# Editing a minibinder against a grapevine yippee-like protein

The target is Protein yippee-like from Vitis vinifera.

Target sequence: MSSSTFNVWFCCGDCGDNLFSFNGLVKELVSHRNSESRWLLFGENAGLNVKFDGRKAINQAPASVTSIQVKDEGRMTQTDLADIHCSKCDGHIGWKIIRESNNHPVVHRGQFILRSFYQDSWEKQIFAPPEETDGRRHG

Starting binder, 93 residues: MEEDDDELDWNVAMELNTDEDDDDPLMVHLVLRRLRDRYVFYLRVYDRNGQGAELEIEIDLDGGVSVPPPSPWLPPRVIEALEEFLRLLVKVL

Folding the sequences together gives this model.
């Protein structure tokens, strides 16, 4: 049974570019689930093709953060979150955790949160093969 | 009648590597919907020319899986890889 020959990425809902490797997926943060947003937590090195506001690379300091409580399975922690965007189309995709204050067992500084996408119908343009619409330029 | 049948959460791209066919990976886009007792995955599987098939796979929360039968666009190896990936995905959701 040969079962180890696939690669999976979670993609930008706007342009289809690969953003986070499945291998980096930690869990869904169920306490933040609502009708417009479900949050998937990814490890520190899972992100690809993501940036901060203002064209800052993910390894630079973000221009601003928002402090919120993140809750998981009844444990809360105060976090500073910076918005992250798809490098290709600049669509907002979620947040990077810049600081976490309580040594939470699951939610840690440096991780990423991917927010859900909502799509009314099965559209060819969001699911087009990458080589058809993928810009071959990097930067 | 007032069912939430348009609730879709994420898009995923999956590259299936076929060991001997070294030049034409298959792309898979999926969108998932979580219901009370199962996940429904809406998938499109296609080659580099955009030719392929759409399908649904359901996984119960207890791990039962409903997959379509094999077809020219969906050979058994592809179905097995999709099932394996989706079983892993469900464990982290």
């Amino acid at each position: 049974m040969s079962s180890s020959t696939f690669n999976v990425w979670f993609c930008c809902g706007d342009c289809g570019d690969n953003l986070f490797s499945f291998n980096g997926l930690v869990k869904e943060l169920v306490s933040h689930r609502n009708s417009e947003s479900r949050w998937l937590l990814f490890g520190e090195n899972a992100g690809l093709n993501v940036k901060f506001d203002g064209r800052k690379a993910i390894n630079q300091a973000p221009a601003s953060v928002t402090s919120i409580q993140v809750k998981d399975e009844g444990r809360m922690t105060q976090t500073d979150l910076a918005d992250i965007h798809c490098s290709k189309c600049d669509g907002h995709i979620g947040w990077k955790i810049i600081r976490e204050s309580n040594n939470h067992p699951v939610v840690h500084r440096g991780q990423f949160i991917l927010r859900s996408f909502y799509q009314d119908s099965w559209e060819k343009q969001i699911f087009a093969p990458p080589e058809e619409t993928d810009g071959r330029r990097h930067g | 009648m007032e069912e939430d049948d348009d609730e879709l959460d994420w898009n995923v791209a999956m590259e299936l590597n076929t060991d001997e066919d070294d030049d034409d990976p298959l792309m898979v886009h999926l969108v998932l919907r979580r219901l009370r007792d199962r996940y429904v995955f809406y998938l499109r599987v296609y080659d580099r020319n955009g030719q392929g098939a759409e399908l649904e796979i359901e996984i119960d929360l207890d791990g039962g899986v409903s997959v379509p039968p094999p077809s020219p666009w969906l050979p058994p190896r592809v179905i097995e890889a999709l099932e394996e990936f989706l079983r892993l995905l469900v464990k982290v959701l």

All structures and outcomes described here are computed predictions, and none is an experimental measurement.

## 1. D6E

The starting binder is our first reference, and its loop residue Asp6 makes no steady contact with the target. Is binding preserved, improved or reduced following D6E?

It is predicted to be preserved, and the reference stays. Glu6 forms a salt bridge with target Arg38, but an ion pair made from a loop may barely repay the cost of holding that loop still.

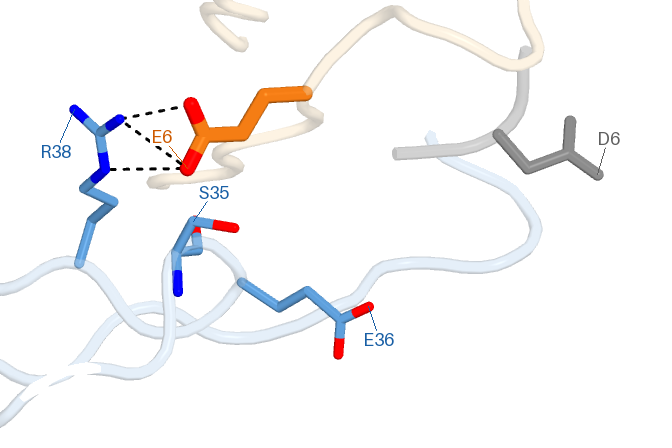
D6E near target Ser35, Glu36 and Arg38 (blue), with the old side chain gray, the new one orange and the old binder laid onto the new pose. The close-ups each come from a single predicted structure, whose polar contacts are dashed; the discussion ignores those that don't recur across predictions.

## 2. Y46L

Tyr46, in the binder's third strand, has no lasting partner on the target. Would the Y46L variant outcompete the reference?

Plausibly not; they look evenly matched in the prediction, so Tyr46 remains. Leucine finds no partner either, which probably explains the tie.

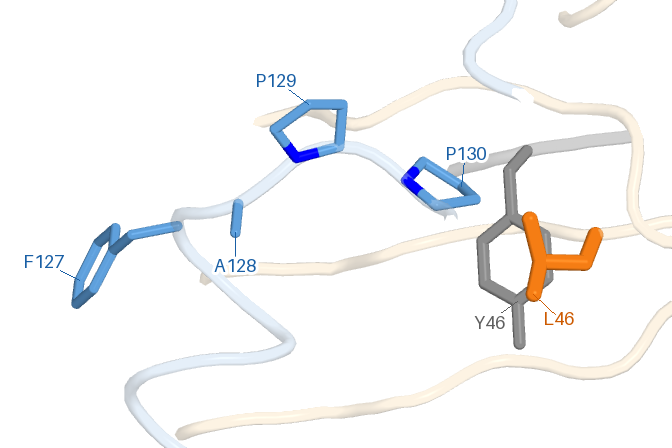
Y46L with target Phe127, Ala128, Pro129 and Pro130.

## 3. A13F

Ala13, in the binder's first strand, shares a backbone hydrogen bond with target Trp9. What's the binding verdict on A13F?

Favorable: predicted binding is stronger, and this design becomes the reference. Phe13 keeps the bond and lies against target Trp9 and Asn18, probably covering surface that a methyl group cannot reach. The binder also shifts, gaining contacts through its Asp9 and Val12 while losing some through Trp10 and Met14, so the effect may extend beyond the ring.

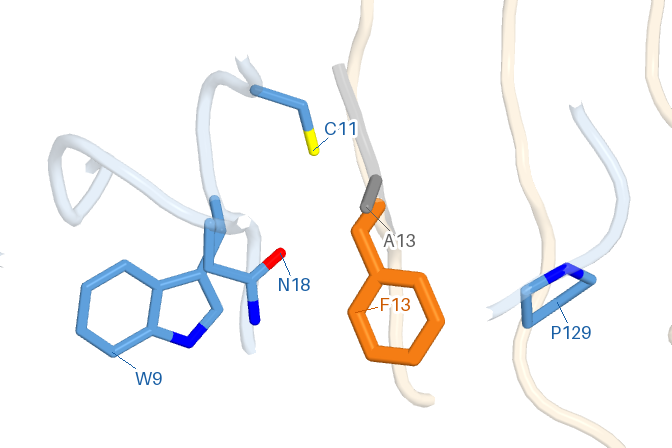
A13F with target Trp9, Cys11, Asn18 and Pro129.

## 4. L88Q

Leu88, on the binder's helix, rests against target Phe22. Does the L88Q variant retain less affinity than the reference?

No, its computed affinity is about the same, and the edit is left behind. Gln88 still meets target Phe22, perhaps using its methylene groups while its amide stays in water.

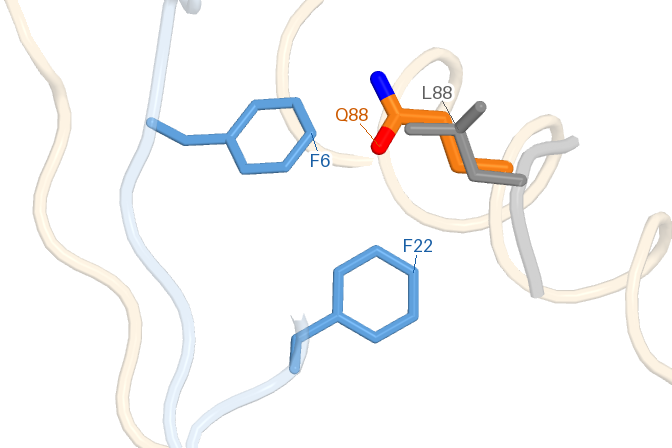
L88Q with target Phe6 and Phe22.

## 5. L89N

The next binder residue, Leu89, also leans on target Phe22. Does the L89N variant gain or lose affinity compared with the reference?

It is predicted to lose a great deal, so Leu89 stays. The variant cannot be placed on the target with confidence, leaving its contacts unknown. A short, polar asparagine is plausibly a poor substitute in a hydrophobic contact, and it also tends to destabilize helices.

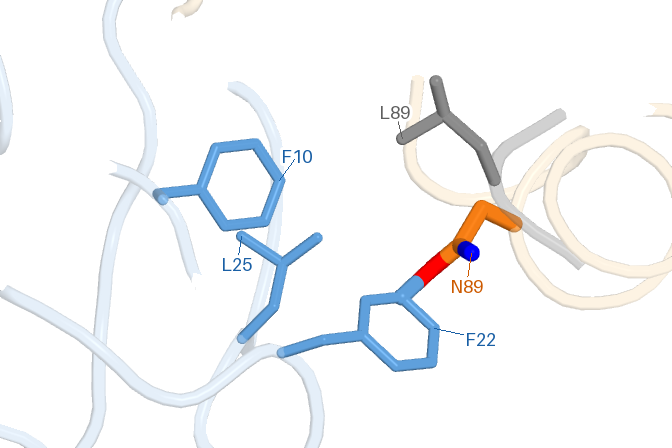
L89N with target Phe10, Phe22 and Leu25.

## 6. F85Y

From the same helix, Phe85 nestles among target Phe6, Val8 and Phe22. Does F85Y make this a weaker binder?

Yes, far weaker in the prediction, and the edit is dropped. Tyr85 keeps target Val8 and Phe22 but loses Phe6. The pose moves, and among other changes binder Phe13 stops packing against target Trp9. The added hydroxyl probably fits badly in this nonpolar patch, where it would need both room and a hydrogen-bond partner.

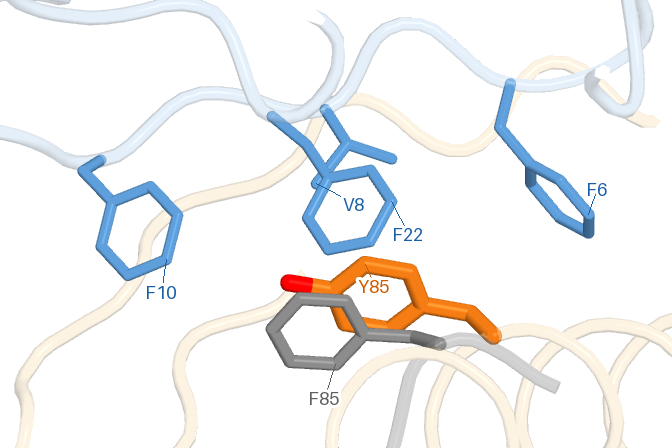
F85Y with target Phe6, Val8, Phe10 and Phe22.

## 7. D9I/D23Y/H29M

In the binder, first-strand Asp9 hydrogen-bonds to target Ser116 and Phe117 and lies against the latter. Its Asp23 sits in a loop without steady contact, and its second-strand His29 touches target Trp122. Is binding preserved, improved or reduced following D9I/D23Y/H29M?

Modelled binding is preserved, and the reference stands. In a shifted pose, Ile9 keeps the backbone bonds and meets target Gln119 and Trp122, Met29 touches target Trp122 and Ile126, and Tyr23 stays unengaged. The new packing may only offset the loss of aspartate's side-chain interactions.

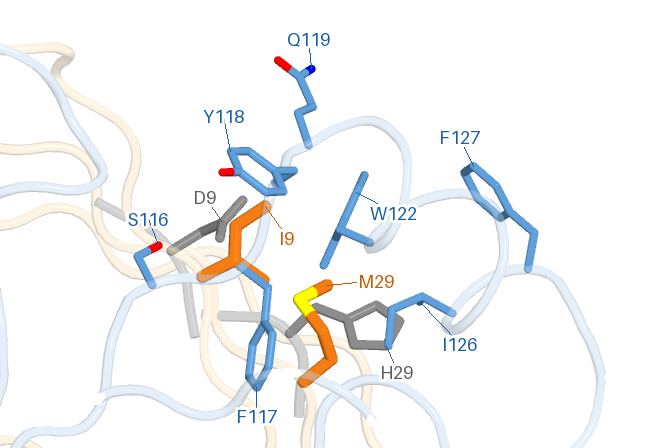
D9I and H29M with target Ser116, Phe117, Gln119, Trp122 and Ile126.

## 8. D9A/V12L/L30M

Binder Asp9 still holds target Ser116 and Phe117, while Val12 on the same strand contacts target Val8, Trp9 and Phe10. Leu30, on the binder's second strand, has no steady contact. Would the D9A/V12L/L30M variant outcompete the reference?

Yes, the prediction suggests it would, and it becomes the reference, carrying A13F along. Ala9 keeps only the backbone bond to target Phe117, Leu12 sits against target Val8 and Phe10, and Met30 grazes target Val8.

As the pose adjusts, binder Trp10 regains target Arg38 and Ser116 and hydrogen-bonds to the backbone of target Arg115. Binder Phe13 and His29 lose target Asn18 and Trp122, respectively. The first strand may be better seated overall, but no single edit can take the credit.

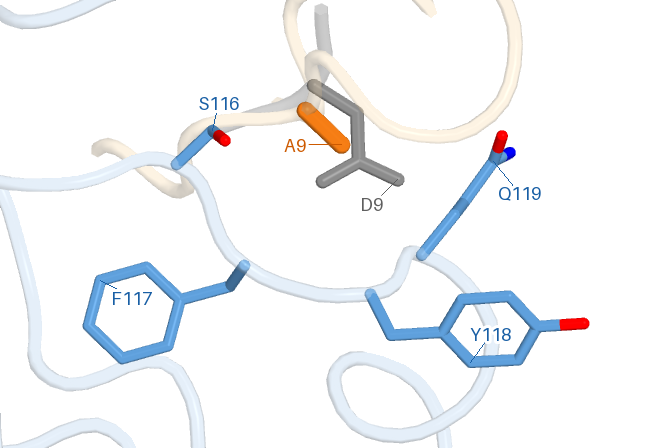
D9A with target Ser116, Phe117, Tyr118 and Gln119.

## 9. V31L/P68E/P69W

Val31, in the binder's second strand, touches target Trp122, whereas binder loop residues Pro68 and Pro69 have no regular contact. What's the binding verdict on V31L/P68E/P69W?

Unfavorable: weaker binding is expected, and the reference holds. Leu31 adds target Phe117, the loop remains unengaged, and binder Arg33 loses its packing against target Gln119. Removing two rigid prolines may loosen the binder, although their effect cannot be separated from that of V31L.

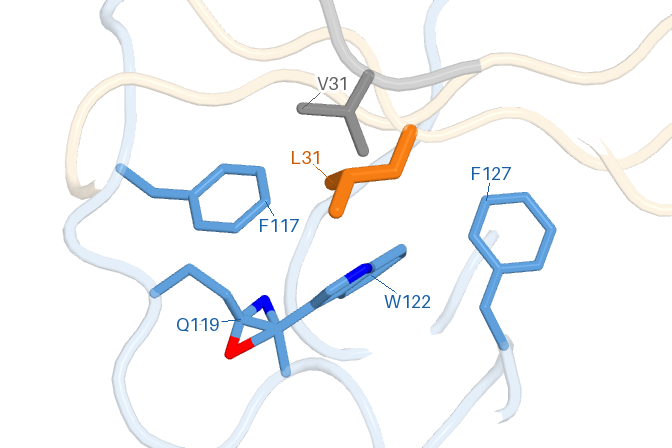
V31L with target Phe117, Gln119, Trp122 and Phe127.

## 10. E7I/P68E/P69W

The same proline edits now accompany one at Glu7, a binder loop residue that just brushes target Phe117. Does the E7I/P68E/P69W variant retain less affinity than the reference?

Yes, it is predicted to retain less and is set aside. Ile7 gains a backbone hydrogen bond with target Gln119, while Glu68 and Trp69 again find no partner. These contacts do not explain the loss. The shared proline edits are a reasonable suspect in both designs, though they are not tested alone.

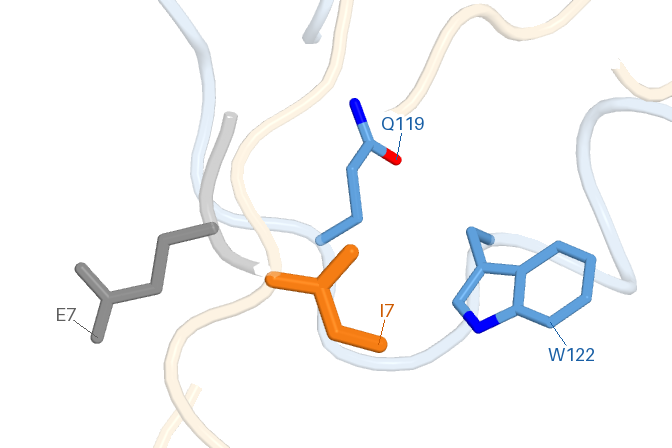
E7I with target Gln119 and Trp122.

## 11. L8I/R33Y/Y39I

Binder loop residue Leu8 lightly touches target Glu36, Ser37 and Ser116. The binder's second-strand Arg33 hydrogen-bonds to and lies along target Gln119, and its third-strand Tyr39 grazes target Glu28. Does L8I/R33Y/Y39I gain or lose affinity?

It loses computed affinity, so the reference is unchanged. The pose shifts and Ile8 meets target Arg38, but neither Tyr33 nor Ile39 holds a contact. Losing arginine's long, flexible hydrogen-bond donor is one possible cause.

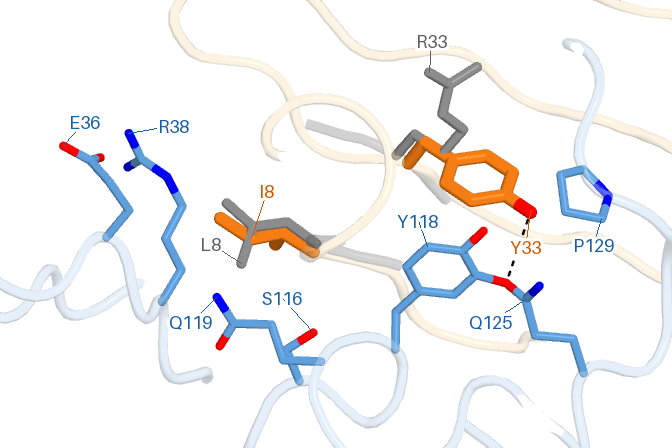
L8I and R33Y with target Glu36, Arg38, Ser116 and Gln119, the old binder overlaid on the new pose.

## 12. L16V

Leu16, in the binder's first strand, presses against target Phe6. Does L16V make this a weaker binder?

Yes, modelled binding is weaker, and Leu16 is kept. Val16 only skims target Thr5. Binder Met14 also loses target Phe6, and binder Glu15 loses its backbone bond to target Asn7, though binder Val31 picks up target Phe127. Valine seems too short to anchor this end of the strand.

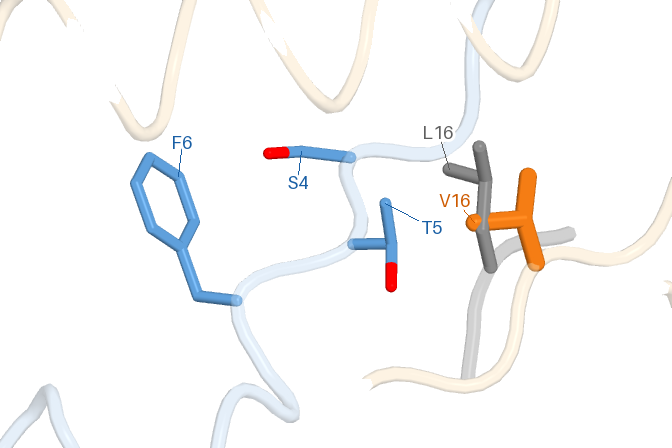
L16V with target Ser4, Thr5 and Phe6.

## 13. E54L

Glu54, in the binder's fourth strand, makes no consistent contact with the target. Is binding preserved, improved or reduced following E54L?

It is preserved in the prediction, and the edit is not adopted. Leu54 reaches target Phe127, but that residue lies in a loop and may be too mobile or exposed to reward the contact.

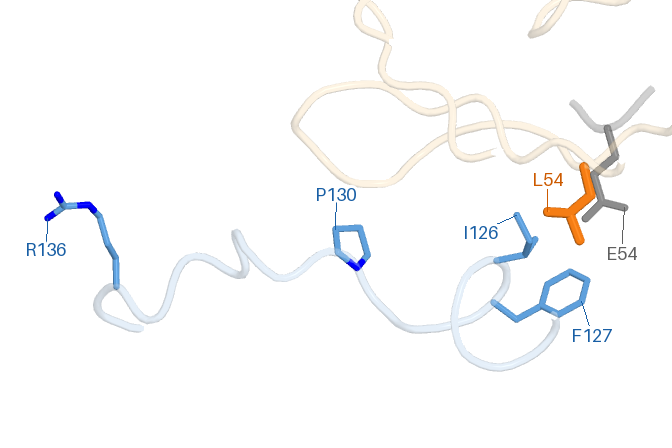
E54L with target Ile126, Phe127, Pro130 and Arg136.

## 14. F13Y/E84D/L93Y

Binder Phe13 pairs through its backbone with target Trp9. Glu84, on the binder's helix, brushes target Ser2 and Phe6, and the binder's terminal Leu93 rests on target Glu28. What's the binding verdict on F13Y/E84D/L93Y?

Strongly unfavorable: predicted binding is much weaker, and the reference stays. Tyr13 and Tyr93 keep their predecessors' contacts, and Asp84 still grazes target Phe6. Elsewhere, binder Trp10 loses its bond to target Arg115, and binder Arg33 its packing against target Gln119. These modest changes hardly explain so large a drop, and none of the edits can be singled out.

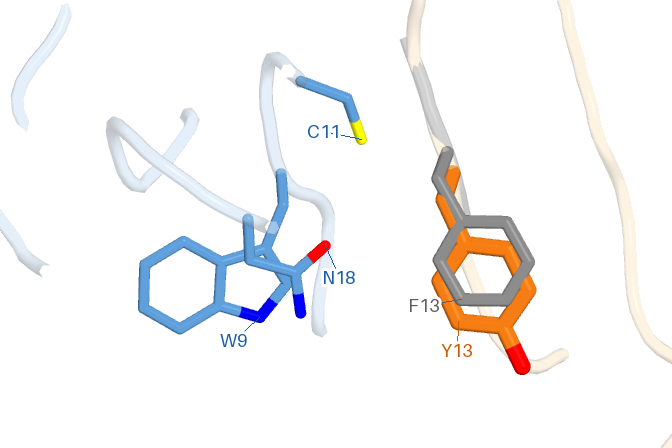
F13Y with target Trp9, Cys11 and Asn18.

## 15. E7V/L8W/Q51S

Binder Glu7 makes glancing contact with target Phe117, as binder Leu8 does with target Glu36, Ser37 and Ser116. Gln51, in the binder's fourth strand, is unengaged. Does the E7V/L8W/Q51S variant retain less affinity than the reference?

No, it is expected to retain about the same, and the edits are not carried forward. Val7 meets target Gln119, and Trp8 spreads over target Glu36, Ser37, Arg38 and Ser116. Ser51 stays free, while binder Leu12 loses target Val8. Gains in the loop may be cancelled by poorer packing along the strand.

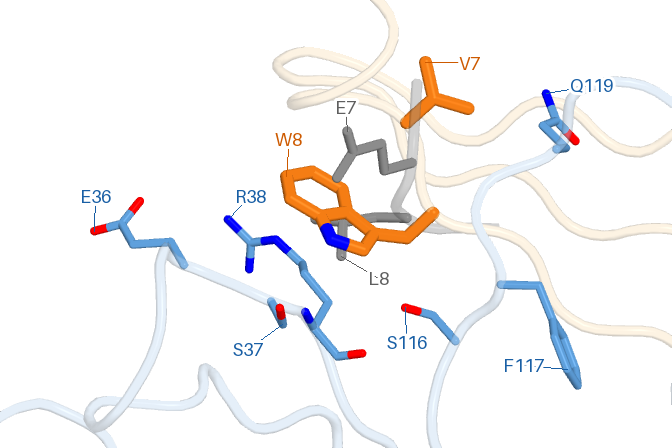
L8W and E7V with target Glu36, Ser37, Arg38, Ser116, Phe117 and Gln119.

## 16. F85M

On the binder's helix, Phe85 contacts target Phe6, Val8 and Phe22. Does the F85M variant gain or lose affinity against the reference?

It is predicted to lose affinity, so Phe85 remains. Met85 keeps target Phe6 and Val8, but both it and binder Leu88 lose target Phe22. Binder Glu15 also loses its backbone bond to target Asn7. Together with F85Y, this suggests that the patch favors a side chain both broad and nonpolar.

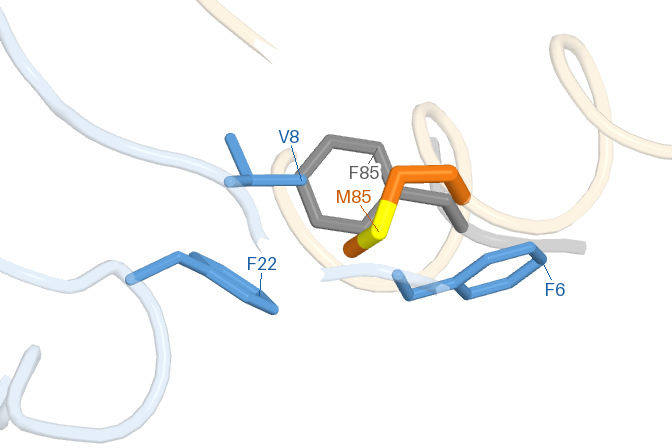
F85M with target Phe6, Val8 and Phe22.

## What this target wants from a binder

The best binder overall is design 8, which differs from the start by D9A/V12L/A13F/L30M. It is predicted to bind far better than the starting binder, with a confidently modelled interface.

Final sequence: MEEDDDELAWNLFMELNTDEDDDDPLMVHMVLRRLRDRYVFYLRVYDRNGQGAELEIEIDLDGGVSVPPPSPWLPPRVIEALEEFLRLLVKVL

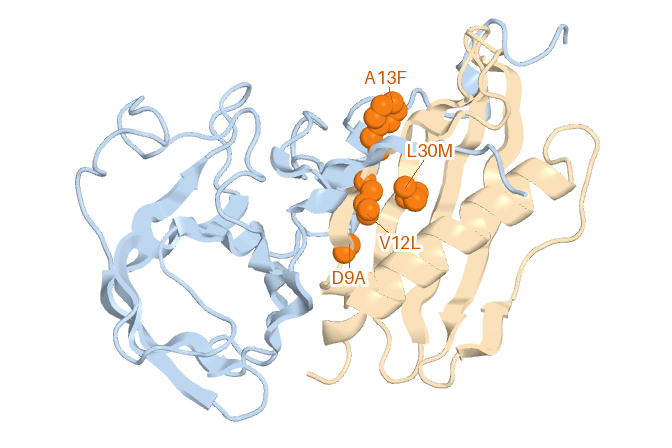
The final complex, with the target pale blue, the binder pale orange and the side chains that differ from the start as orange spheres.

The predictions favor a binder strand, residues 9 to 17, that pairs through its backbone with target Thr5, Asn7, Trp9, Cys11 and Phe117. Large hydrophobic side chains support that pairing. Binder Trp10 lies against target Phe10, Arg38, Leu40, Leu114 and Ser116, while binder Leu12, Met14 and Leu16 cover target Phe6, Val8 and Phe10. Phenylalanine is preferred to alanine at binder position 13, and leucine to valine at 16. Position 9 keeps its backbone pairing with quite different side chains.

On the binder's helix, the predictions favor phenylalanine at 85 and leucine at 89, both against target Phe22, whereas 88 tolerates glutamine. Binder Arg33, which bonds to target Gln119, and the binder's prolines at 68 and 69 also look worth keeping, though that evidence comes only from combined edits.

They disfavor polar groups at binder positions 85 and 89, a slimmer side chain at 85 and a shorter one at 16. Extra peripheral contacts, such as those from binder positions 6 and 54, bring no clear predicted gain, so protect the paired strand and its hydrophobic packing first.